Researcher: The target is a type II toxin-antitoxin system RelE/ParE family toxin from Sphingobacteriaceae.

Target sequence: MNHILRYSPDAETDLDEIDEYYTDISSSVVKNFFKEFFETIAFIEQDPKLFQVRYRGIRIAPMYRYPYGIHYIHNQNSITILRVLHTKRYFK

Starting nanobody, numbered sequentially along the chain: QVQLVESGGGSVQAGGSLRLSCAASGTIRSIAIMGWFRQAPGKEREGVAALSLYGDSTYYADSVKGRFTVSLDNAKNTVYLQMNSLKPEDTALYYCAAFPSSTSVKLNEEYAQYWGQGTQVTVSA

Predicted structure:
């Protein structure tokens, strides 16, 4: 049940911006954010269809403690992380 | 994009030690696991050791358990491979690899997203 998981360049930029934002607040907040982020990635890998399609074939996995969602596409054996966005920035 | 740069390779006599470094730069927050692979002349590339950046997990190939230790310096975004009791069979080009998912601890190279260019380790009898 293994999927090849990759980040788009936009998602990598999103993560850098999040890193900068939370680093200005506290290094412990940054660490906890990314711990939960990778836990959420693991949920996506265990069941890529768990989160419903929201738009353009894209699914959103919400984080629990942080107001962010992981926007991704699942195709056969692959998962592509497209964006990591604050909930106020979701596309409608 | 993540860039990985290995260093610390060289030549050493059997029984000796070397310490490899892999410095990560760029969008390092997309990396869940960093690991080491090696490829000896005429052989397939094989996983050697890895660690989880946000968890407690480490992995070692059976051929290196007890001799090699992987560790992390978070402040420098650098993973080290301490290689002790080196044998001629350890001679190889050593690569650092970065994995976007924490569920890939088995060191299947198919799941790596970023690779370094490699550093040569030569162990003479």
């Amino acid at each position: 049940m293994n999927h090849i998981l990759r980040y788009s360049p936009d998602a990598e930029t999103d993560l850098d911006e999040i890193d900068e934002y939370y680093t200005d607040i506290s290094s412990s907040v940054v660490k906890n954010f990314f711990k939960e982020f990778f836990e959420t990635i693991a949920f996506i890998e265990q069941d890529p269809k768990l989160f419903q399609v929201r738009y353009r074939g894209i699914r959103i996995a919400p984080m629990y403690r942080y107001p962010y969602g992981i926007h991704y596409i699942h195709n056969q054996n692959s998962i592509t992380i497209l964006r990591v966005l604050h909930t106020k920035r979701y596309f409608k | 994009q993540v860039q990985l740069v290995e260093s610390g390779g060289g030549s050493v006599q059997a029984g000796g030690s070397l310490r490899l470094s892999c410095a990560a730069s760029g969008t390092i927050r997309s990396i869940a696991i960093m690991g080491w692979f090696r490829q000896a002349p005429g052989k397939e590339r094989e996983g050697v050791a890895a660690l989880s950046l946000y968890g407690d997990s480490t992995y070692y190939a059976d051929s290196v358990k007890g001799r090699f230790t992987v560790s992390l310096d978070n402040a420098k975004n650098t993973v080290y491979l301490q290689m002790n009791s080196l044998k001629p069979e350890d001679t190889a080009l050593y690569y650092c690899a970065a994995f976007p998912s924490s569920t890939s601890v088995k060191l299947n190279e198919e799941y790596a997203q970023y690779w370094g260019q490699g550093t040569q380790v030569t162990v003479s009898a």

Modeller: All structures and outcomes here come from computation, and none from experiment.

Researcher: What happens with Thr27→Asn and Arg29→Phe in the binder's CDR1, plus Tyr111→Arg in CDR3?

Modeller: The variant ranks far worse, with no reliable placement on the target. Originally, Thr27 rests against the target's Glu12 and Asp16, Arg29 forms a salt bridge with Asp19 and touches Phe34, and Tyr111 lies against Asn2, His3 and Ile4. Phenylalanine cannot form that bridge, but any of the edits could contribute.

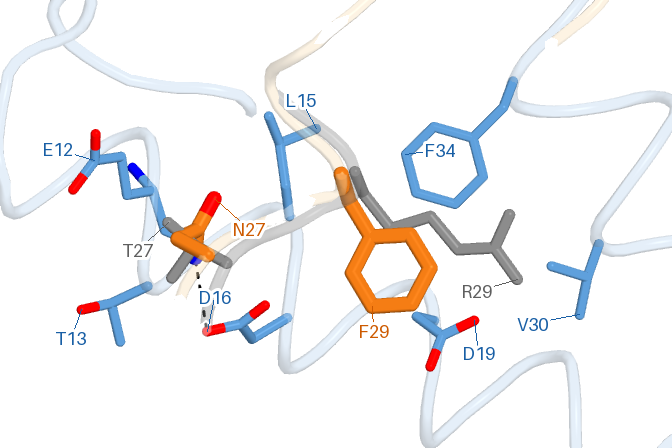
Arg29→Phe and Thr27→Asn near Glu12, Asp16, Asp19 and Phe34, with old side chains gray, new ones orange and target residues blue. Dashes in these pictures mark polar contacts in a single prediction; the text follows the consensus of the predictions, so the two can differ.

Researcher: And Glu110→Lys, in CDR3?

Modeller: That ranks better and becomes the working design. Both side chains lean on the target's strand residue Ile4, as their methylene groups allow, while a backbone hydrogen bond to the target's Arg6 disappears. These contacts leave the gain unexplained.

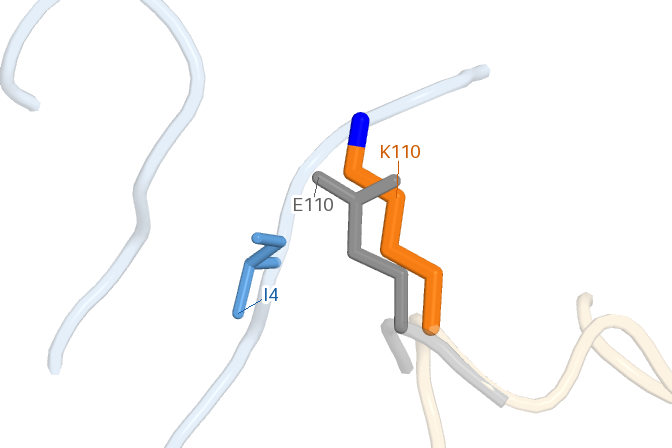
Glu110→Lys beside the target's Ile4.

Researcher: Next door in CDR3, what about Tyr111→Ser with Gln113→His?

Modeller: The pair is expected to reduce affinity. Ser111 gives up the ring's contacts with the target's N-terminal residues, and binder Pro100 loses a backbone hydrogen bond to the target's Tyr7. His113 trades packing on Arg6 for a hydrogen bond to Leu5's backbone, and binder Thr27 and Ser102 gain hydrogen bonds too. These apparently fail to compensate.

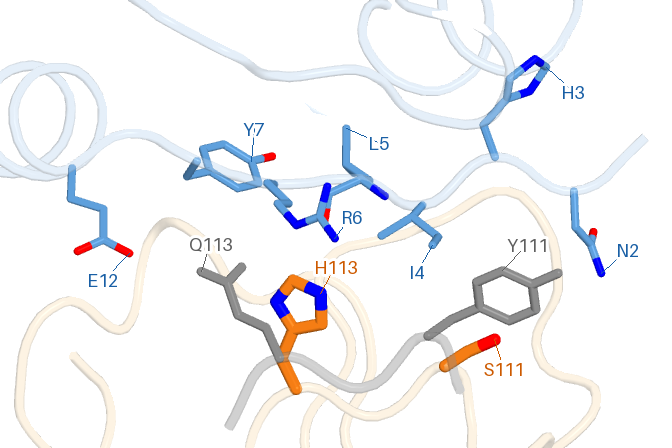
Tyr111→Ser and Gln113→His along the target's Asn2 to Tyr7.

Researcher: How do Pro100→Trp and Tyr111→His fare, both in CDR3?

Modeller: They rank far lower, and the complex becomes uncertain. Pro100 sits against the target's strand at Leu5 and Tyr7. Tryptophan may be too bulky there, while histidine offers Ile4 a smaller, more polar ring than tyrosine. Their effects can't be separated.

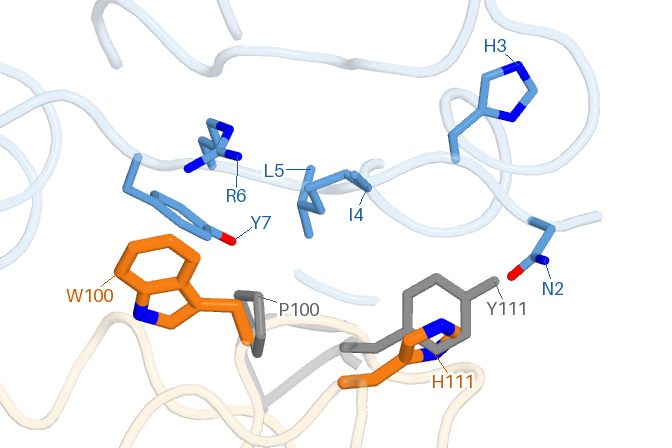
Pro100→Trp and Tyr111→His near the target's Ile4, Leu5 and Tyr7.

Researcher: Suppose Ser30→Lys in CDR1 comes with Gln113→Phe in CDR3.

Modeller: Predicted binding is much weaker, with no dependable arrangement of the two proteins. Ser30 normally touches the target's Tyr7, and Gln113 its Arg6. Both replacements are larger, so crowding is one possible cause.

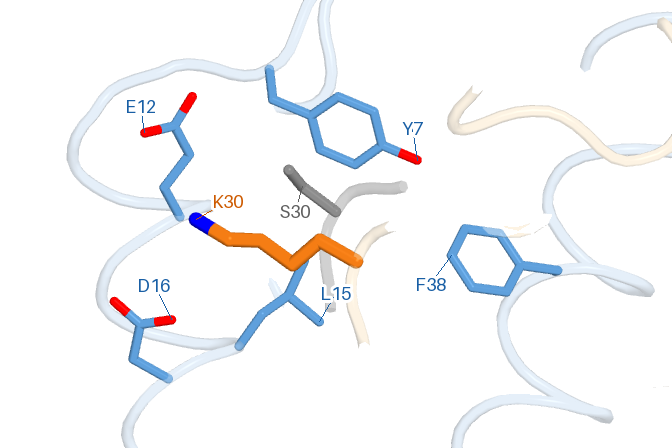
Ser30→Lys near the target's Tyr7, Glu12, Leu15 and Asp16.

Researcher: What does Ser52→Arg do, in CDR2?

Modeller: It ranks far worse, and no convincing complex emerges. Ser52 has no persistent target contact to lose. I would infer that a long, charged side chain disturbs the binder's neighbouring loops or their approach to the target.

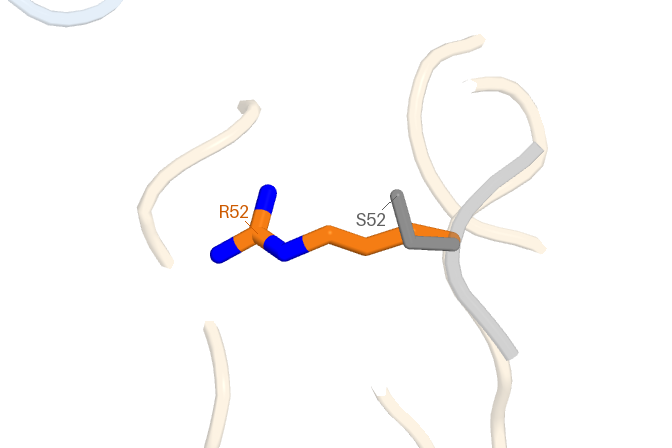
Ser52→Arg, with no target residue close enough to be drawn.

Researcher: Take Ile31→Leu in CDR1 with Tyr111→Arg and Gln113→Asp in CDR3.

Modeller: A large drop in affinity is expected, and the binder's position is unresolved. Ile31 only grazes the target's Phe38. The CDR3 edits put charges where Tyr111 covers the N-terminal residues and Gln113 meets Arg6. Losing the ring is again a suspect, though unproven.

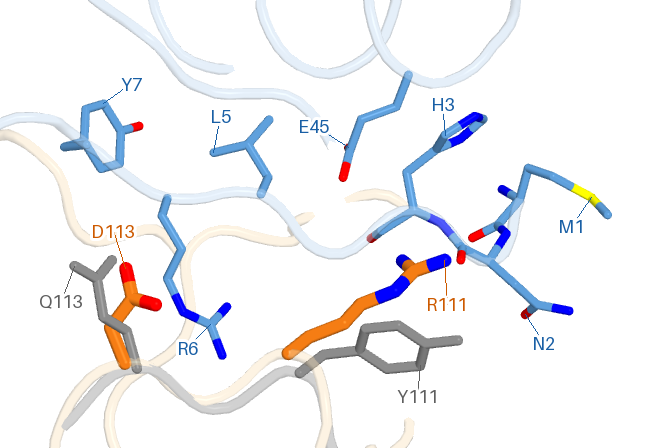
Tyr111→Arg and Gln113→Asp, laid onto the working design's pose, near the target's Asn2, His3 and Arg6.

Researcher: What about the acidic pair Ala32→Glu in CDR1 and Lys110→Asp in CDR3?

Modeller: This ranks lower. Glu32 keeps alanine's contact with the target's Phe38 but brings negative charge near its Glu45, probably causing repulsion. The shorter Asp110 loses hold of Ile4. Binder Thr27 gains a hydrogen bond to Glu12, while Pro100 loses its bond to Tyr7.

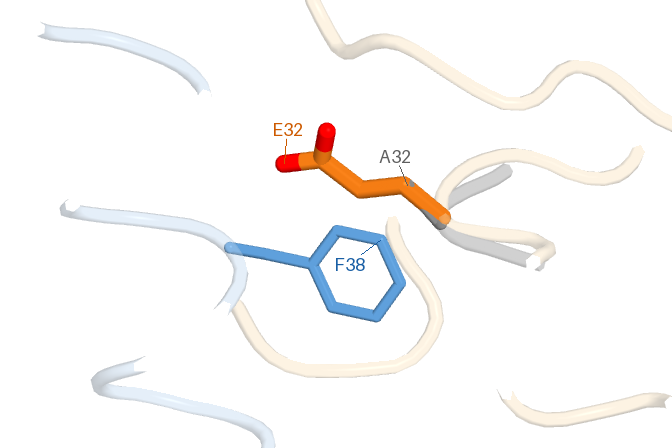
Ala32→Glu beside the target's Phe38.

Researcher: And Ile31→His in CDR1 with Ala112→Asp in CDR3?

Modeller: The result ranks far worse and lacks a trustworthy binding mode. Ala112's backbone hydrogen bonds to the target's Arg6, and aspartate may fit poorly so near the strand. Histidine also brings polarity to Ile31's glancing contact with Phe38. Either could matter.

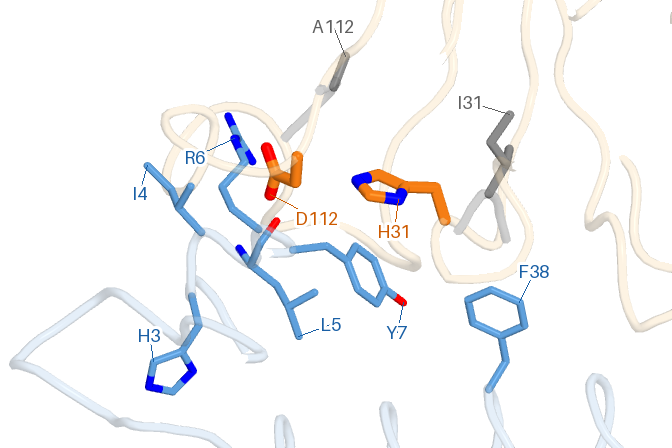
Ala112→Asp and Ile31→His, laid onto the working design's pose, near the target's Arg6, Tyr7 and Phe38.

Researcher: Within CDR3, what comes of Ser102→Pro, Thr103→Ser and Gln113→Ala?

Modeller: This variant is predicted to bind more tightly, and all three edits enter the working design. Where Ser102 just brushes the target's Ala42, proline nestles against Phe38, Ile41 and Ala42. Its nonpolar ring suits that helical patch and may stiffen the loop, though its contribution isn't isolated. Ser103 keeps threonine's hydrogen bond to Glu45, and Ala113 lets go of Arg6. Elsewhere in the binder, Ser101 gains contact with Leu5, Thr27 bonds to Glu12, and Pro100 loses its bond to Tyr7.

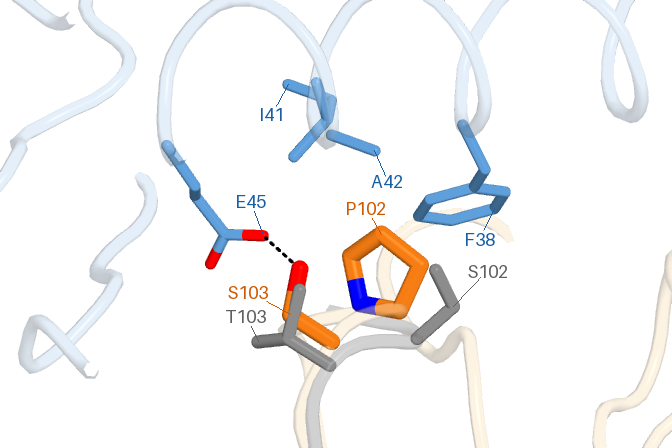
Ser102→Pro and Thr103→Ser beside the target's Phe38, Ile41, Ala42 and Glu45.

Researcher: How does CDR1 take Thr27→Asn, Ser30→His and Ile31→Trp?

Modeller: The combination ranks worse. His30 reaches beyond the target's Tyr7 to Leu15 and Phe34 and hydrogen bonds to Asp16 and Asp19, while Trp31 settles on Tyr7. However, Asn27 loses threonine's bond to Glu12, Arg29 shifts from packing on Asp19 toward Thr23 and Val30 of the target, and binder Tyr54 leaves Phe34. The new contacts seem to displace useful ones.

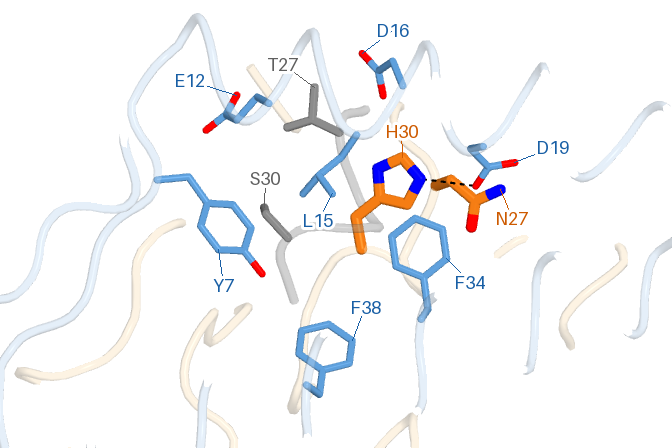
Ser30→His and Thr27→Asn near the target's Tyr7, Glu12, Asp16 and Asp19.

Researcher: What about Ser101→Asn and Ser103→Tyr in CDR3?

Modeller: They are expected to reduce affinity sharply. Both serines hydrogen bond to the target's Glu45. Asn101 keeps its bond and adds one to His3's backbone but leaves Leu5, while Tyr103 swaps its bond for packing on Ala42. Binder Tyr54 also loses touch with Lys35. Small hydroxyl side chains probably fit better around this carboxylate.

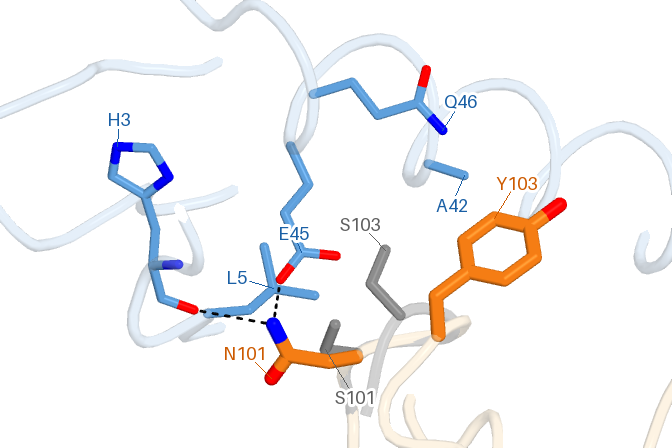
Ser103→Tyr and Ser101→Asn near the target's His3, Leu5, Ala42 and Glu45.

Researcher: And Arg29→Leu alone, in CDR1?

Modeller: It ranks far lower, with no credible docking. Leucine might still suit the target's Phe34, but it cannot pair with Asp19. This single edit shows that the predictions depend on the arginine, probably for its charge and reach.

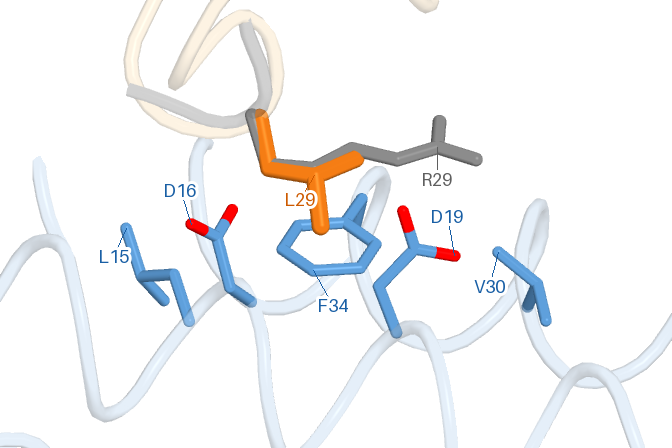
Arg29→Leu, laid onto the working design's pose, near the target's Asp19 and Phe34.

Researcher: What does Ser101→Arg do by itself in CDR3?

Modeller: That is predicted to bind far more weakly, and its placement is unreliable. Arginine could in principle pair with the target's Glu45, but serine already bonds there while touching Leu5. The space between strand and helix may be too narrow.

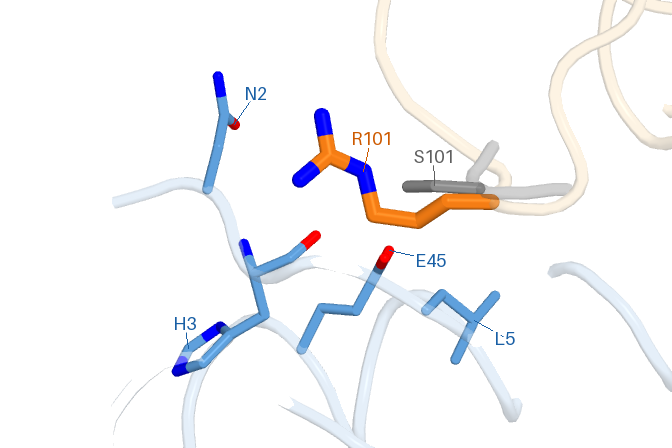
Ser101→Arg, laid onto the working design's pose, near the target's Leu5 and Glu45.

Researcher: Consider Ser30→Val in CDR1 with Asn108→Asp in CDR3.

Modeller: The pair ranks higher and is carried into the working design. Like serine, Val30 touches the target's Tyr7, and its compact nonpolar surface may suit the ring better. Neither residue at 108 holds a target contact. Binder Thr27 loses its bond to Glu12 and Pro100 its packing on Tyr7, so the contacts don't clearly explain the gain.

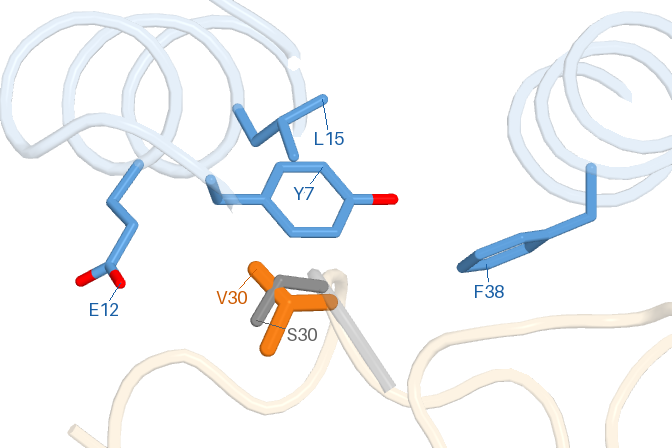
Ser30→Val near the target's Tyr7, Glu12, Leu15 and Phe38.

Researcher: What follows from Tyr54→Phe in CDR2 and Tyr111→Asn in CDR3?

Modeller: Weaker binding is predicted. Phe54 stays against the target's Lys35 and Phe38 but loses tyrosine's contact with Phe34. Asn111 merely skims Asn2 and leaves Ile4. Both edits shrink the packed surface, which plausibly accounts for the decline.

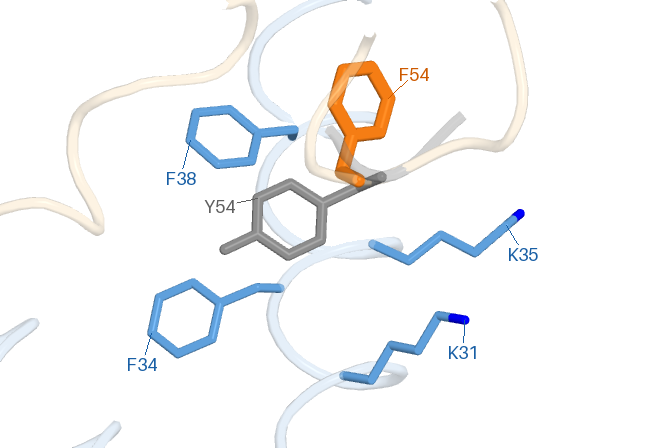
Tyr54→Phe near the target's Lys31, Phe34, Lys35 and Phe38.

Researcher: And Ile33→Ala in CDR1 with Ser57→Asn in CDR2?

Modeller: Together they rank worse. Neither position engages the target steadily before or after, so contacts offer no explanation. Isoleucine might help support the binder's loops.

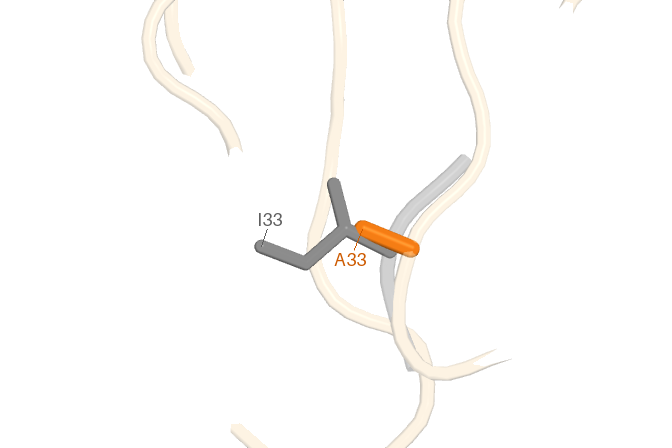
Ile33→Ala, with no target residue close enough to be drawn.

Researcher: How about Val30→Ser and Ile33→Ala in CDR1, plus Gly55→Ile in CDR2?

Modeller: That ranks far lower. Ser30 still meets the target's Tyr7, binder Pro100 regains contact with that ring, and Ala33 makes no lasting contact. Ile55 just reaches the target's Glu39, which glycine does not. The contacts reveal little, though replacing a flexible glycine could strain CDR2.

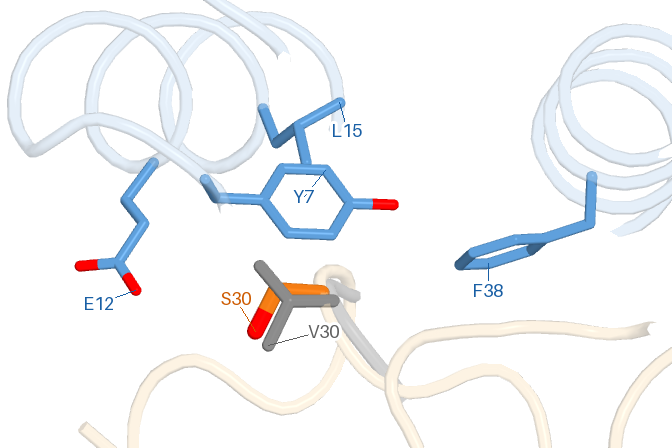
Val30→Ser near the target's Tyr7, Glu12, Leu15 and Phe38.

Researcher: What happens with Ala32→Leu in CDR1 and Ser101→Tyr in CDR3?

Modeller: Affinity is expected to fall steeply, with no well-defined complex. Ala32 fits against the target's Phe38, and Ser101 against Leu5 and Glu45. Both edits add bulk, consistent with limited room at these positions.

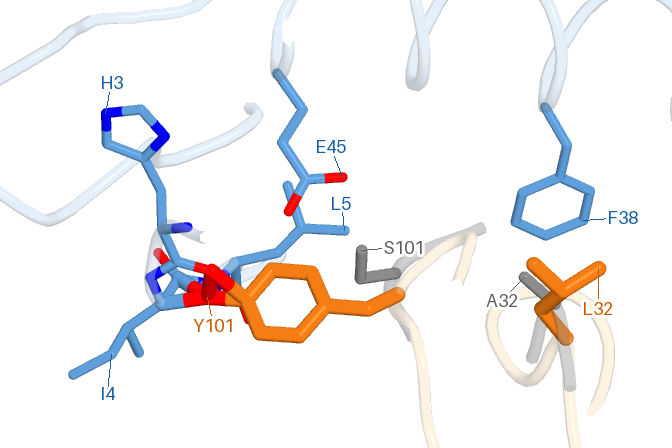
Ser101→Tyr and Ala32→Leu near the target's Leu5, Phe38 and Glu45.

Researcher: Which design is best overall?

Modeller: The working design from round 15, carrying Ser30→Val, Ser102→Pro, Thr103→Ser, Asn108→Asp, Glu110→Lys and Gln113→Ala. It ranks far better than the start, and its predicted interface is confident.

Its sequence: QVQLVESGGGSVQAGGSLRLSCAASGTIRVIAIMGWFRQAPGKEREGVAALSLYGDSTYYADSVKGRFTVSLDNAKNTVYLQMNSLKPEDTALYYCAAFPSPSSVKLDEKYAAYWGQGTQVTVSA

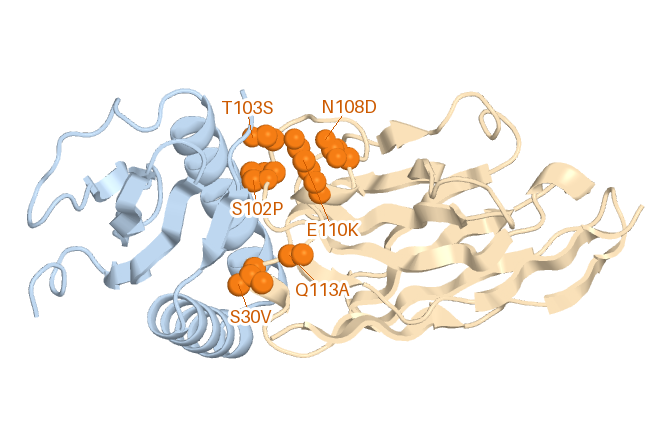
The final complex, with the target pale blue, the binder pale orange and side chains that differ from the start as orange spheres.

Researcher: So what does this target want from a binder?

Modeller: The predictions favor complementary polar groups at its acidic helix residues: binder Arg29 pairing with Asp19, and the small hydroxyls of Ser101 and Ser103 bonding to Glu45. The binder's Gln1 backbone and Thr27 meet Glu12.

The target's hydrophobic helix face takes an aromatic Tyr54 across Phe34, Lys35 and Phe38, a small Ala32 on Phe38, and a nonpolar Pro102 against Phe38, Ile41 and Ala42. Along its N-terminal stretch, the predictions favor compact Val30 on Tyr7, Pro100 on Leu5, and the ring of Tyr111 over Asn2 and Ile4. Lysine is preferred to glutamate at binder position 110, although it has no steady contact in the final complex.

The clearest things to avoid, each seen as a single edit, are replacing binder Arg29 with leucine and putting arginine at 52 or 101. Combined edits also argue, less firmly, against losing Tyr111, adding bulk at binder positions 32 or 100, and placing negative charge near the target's Glu45.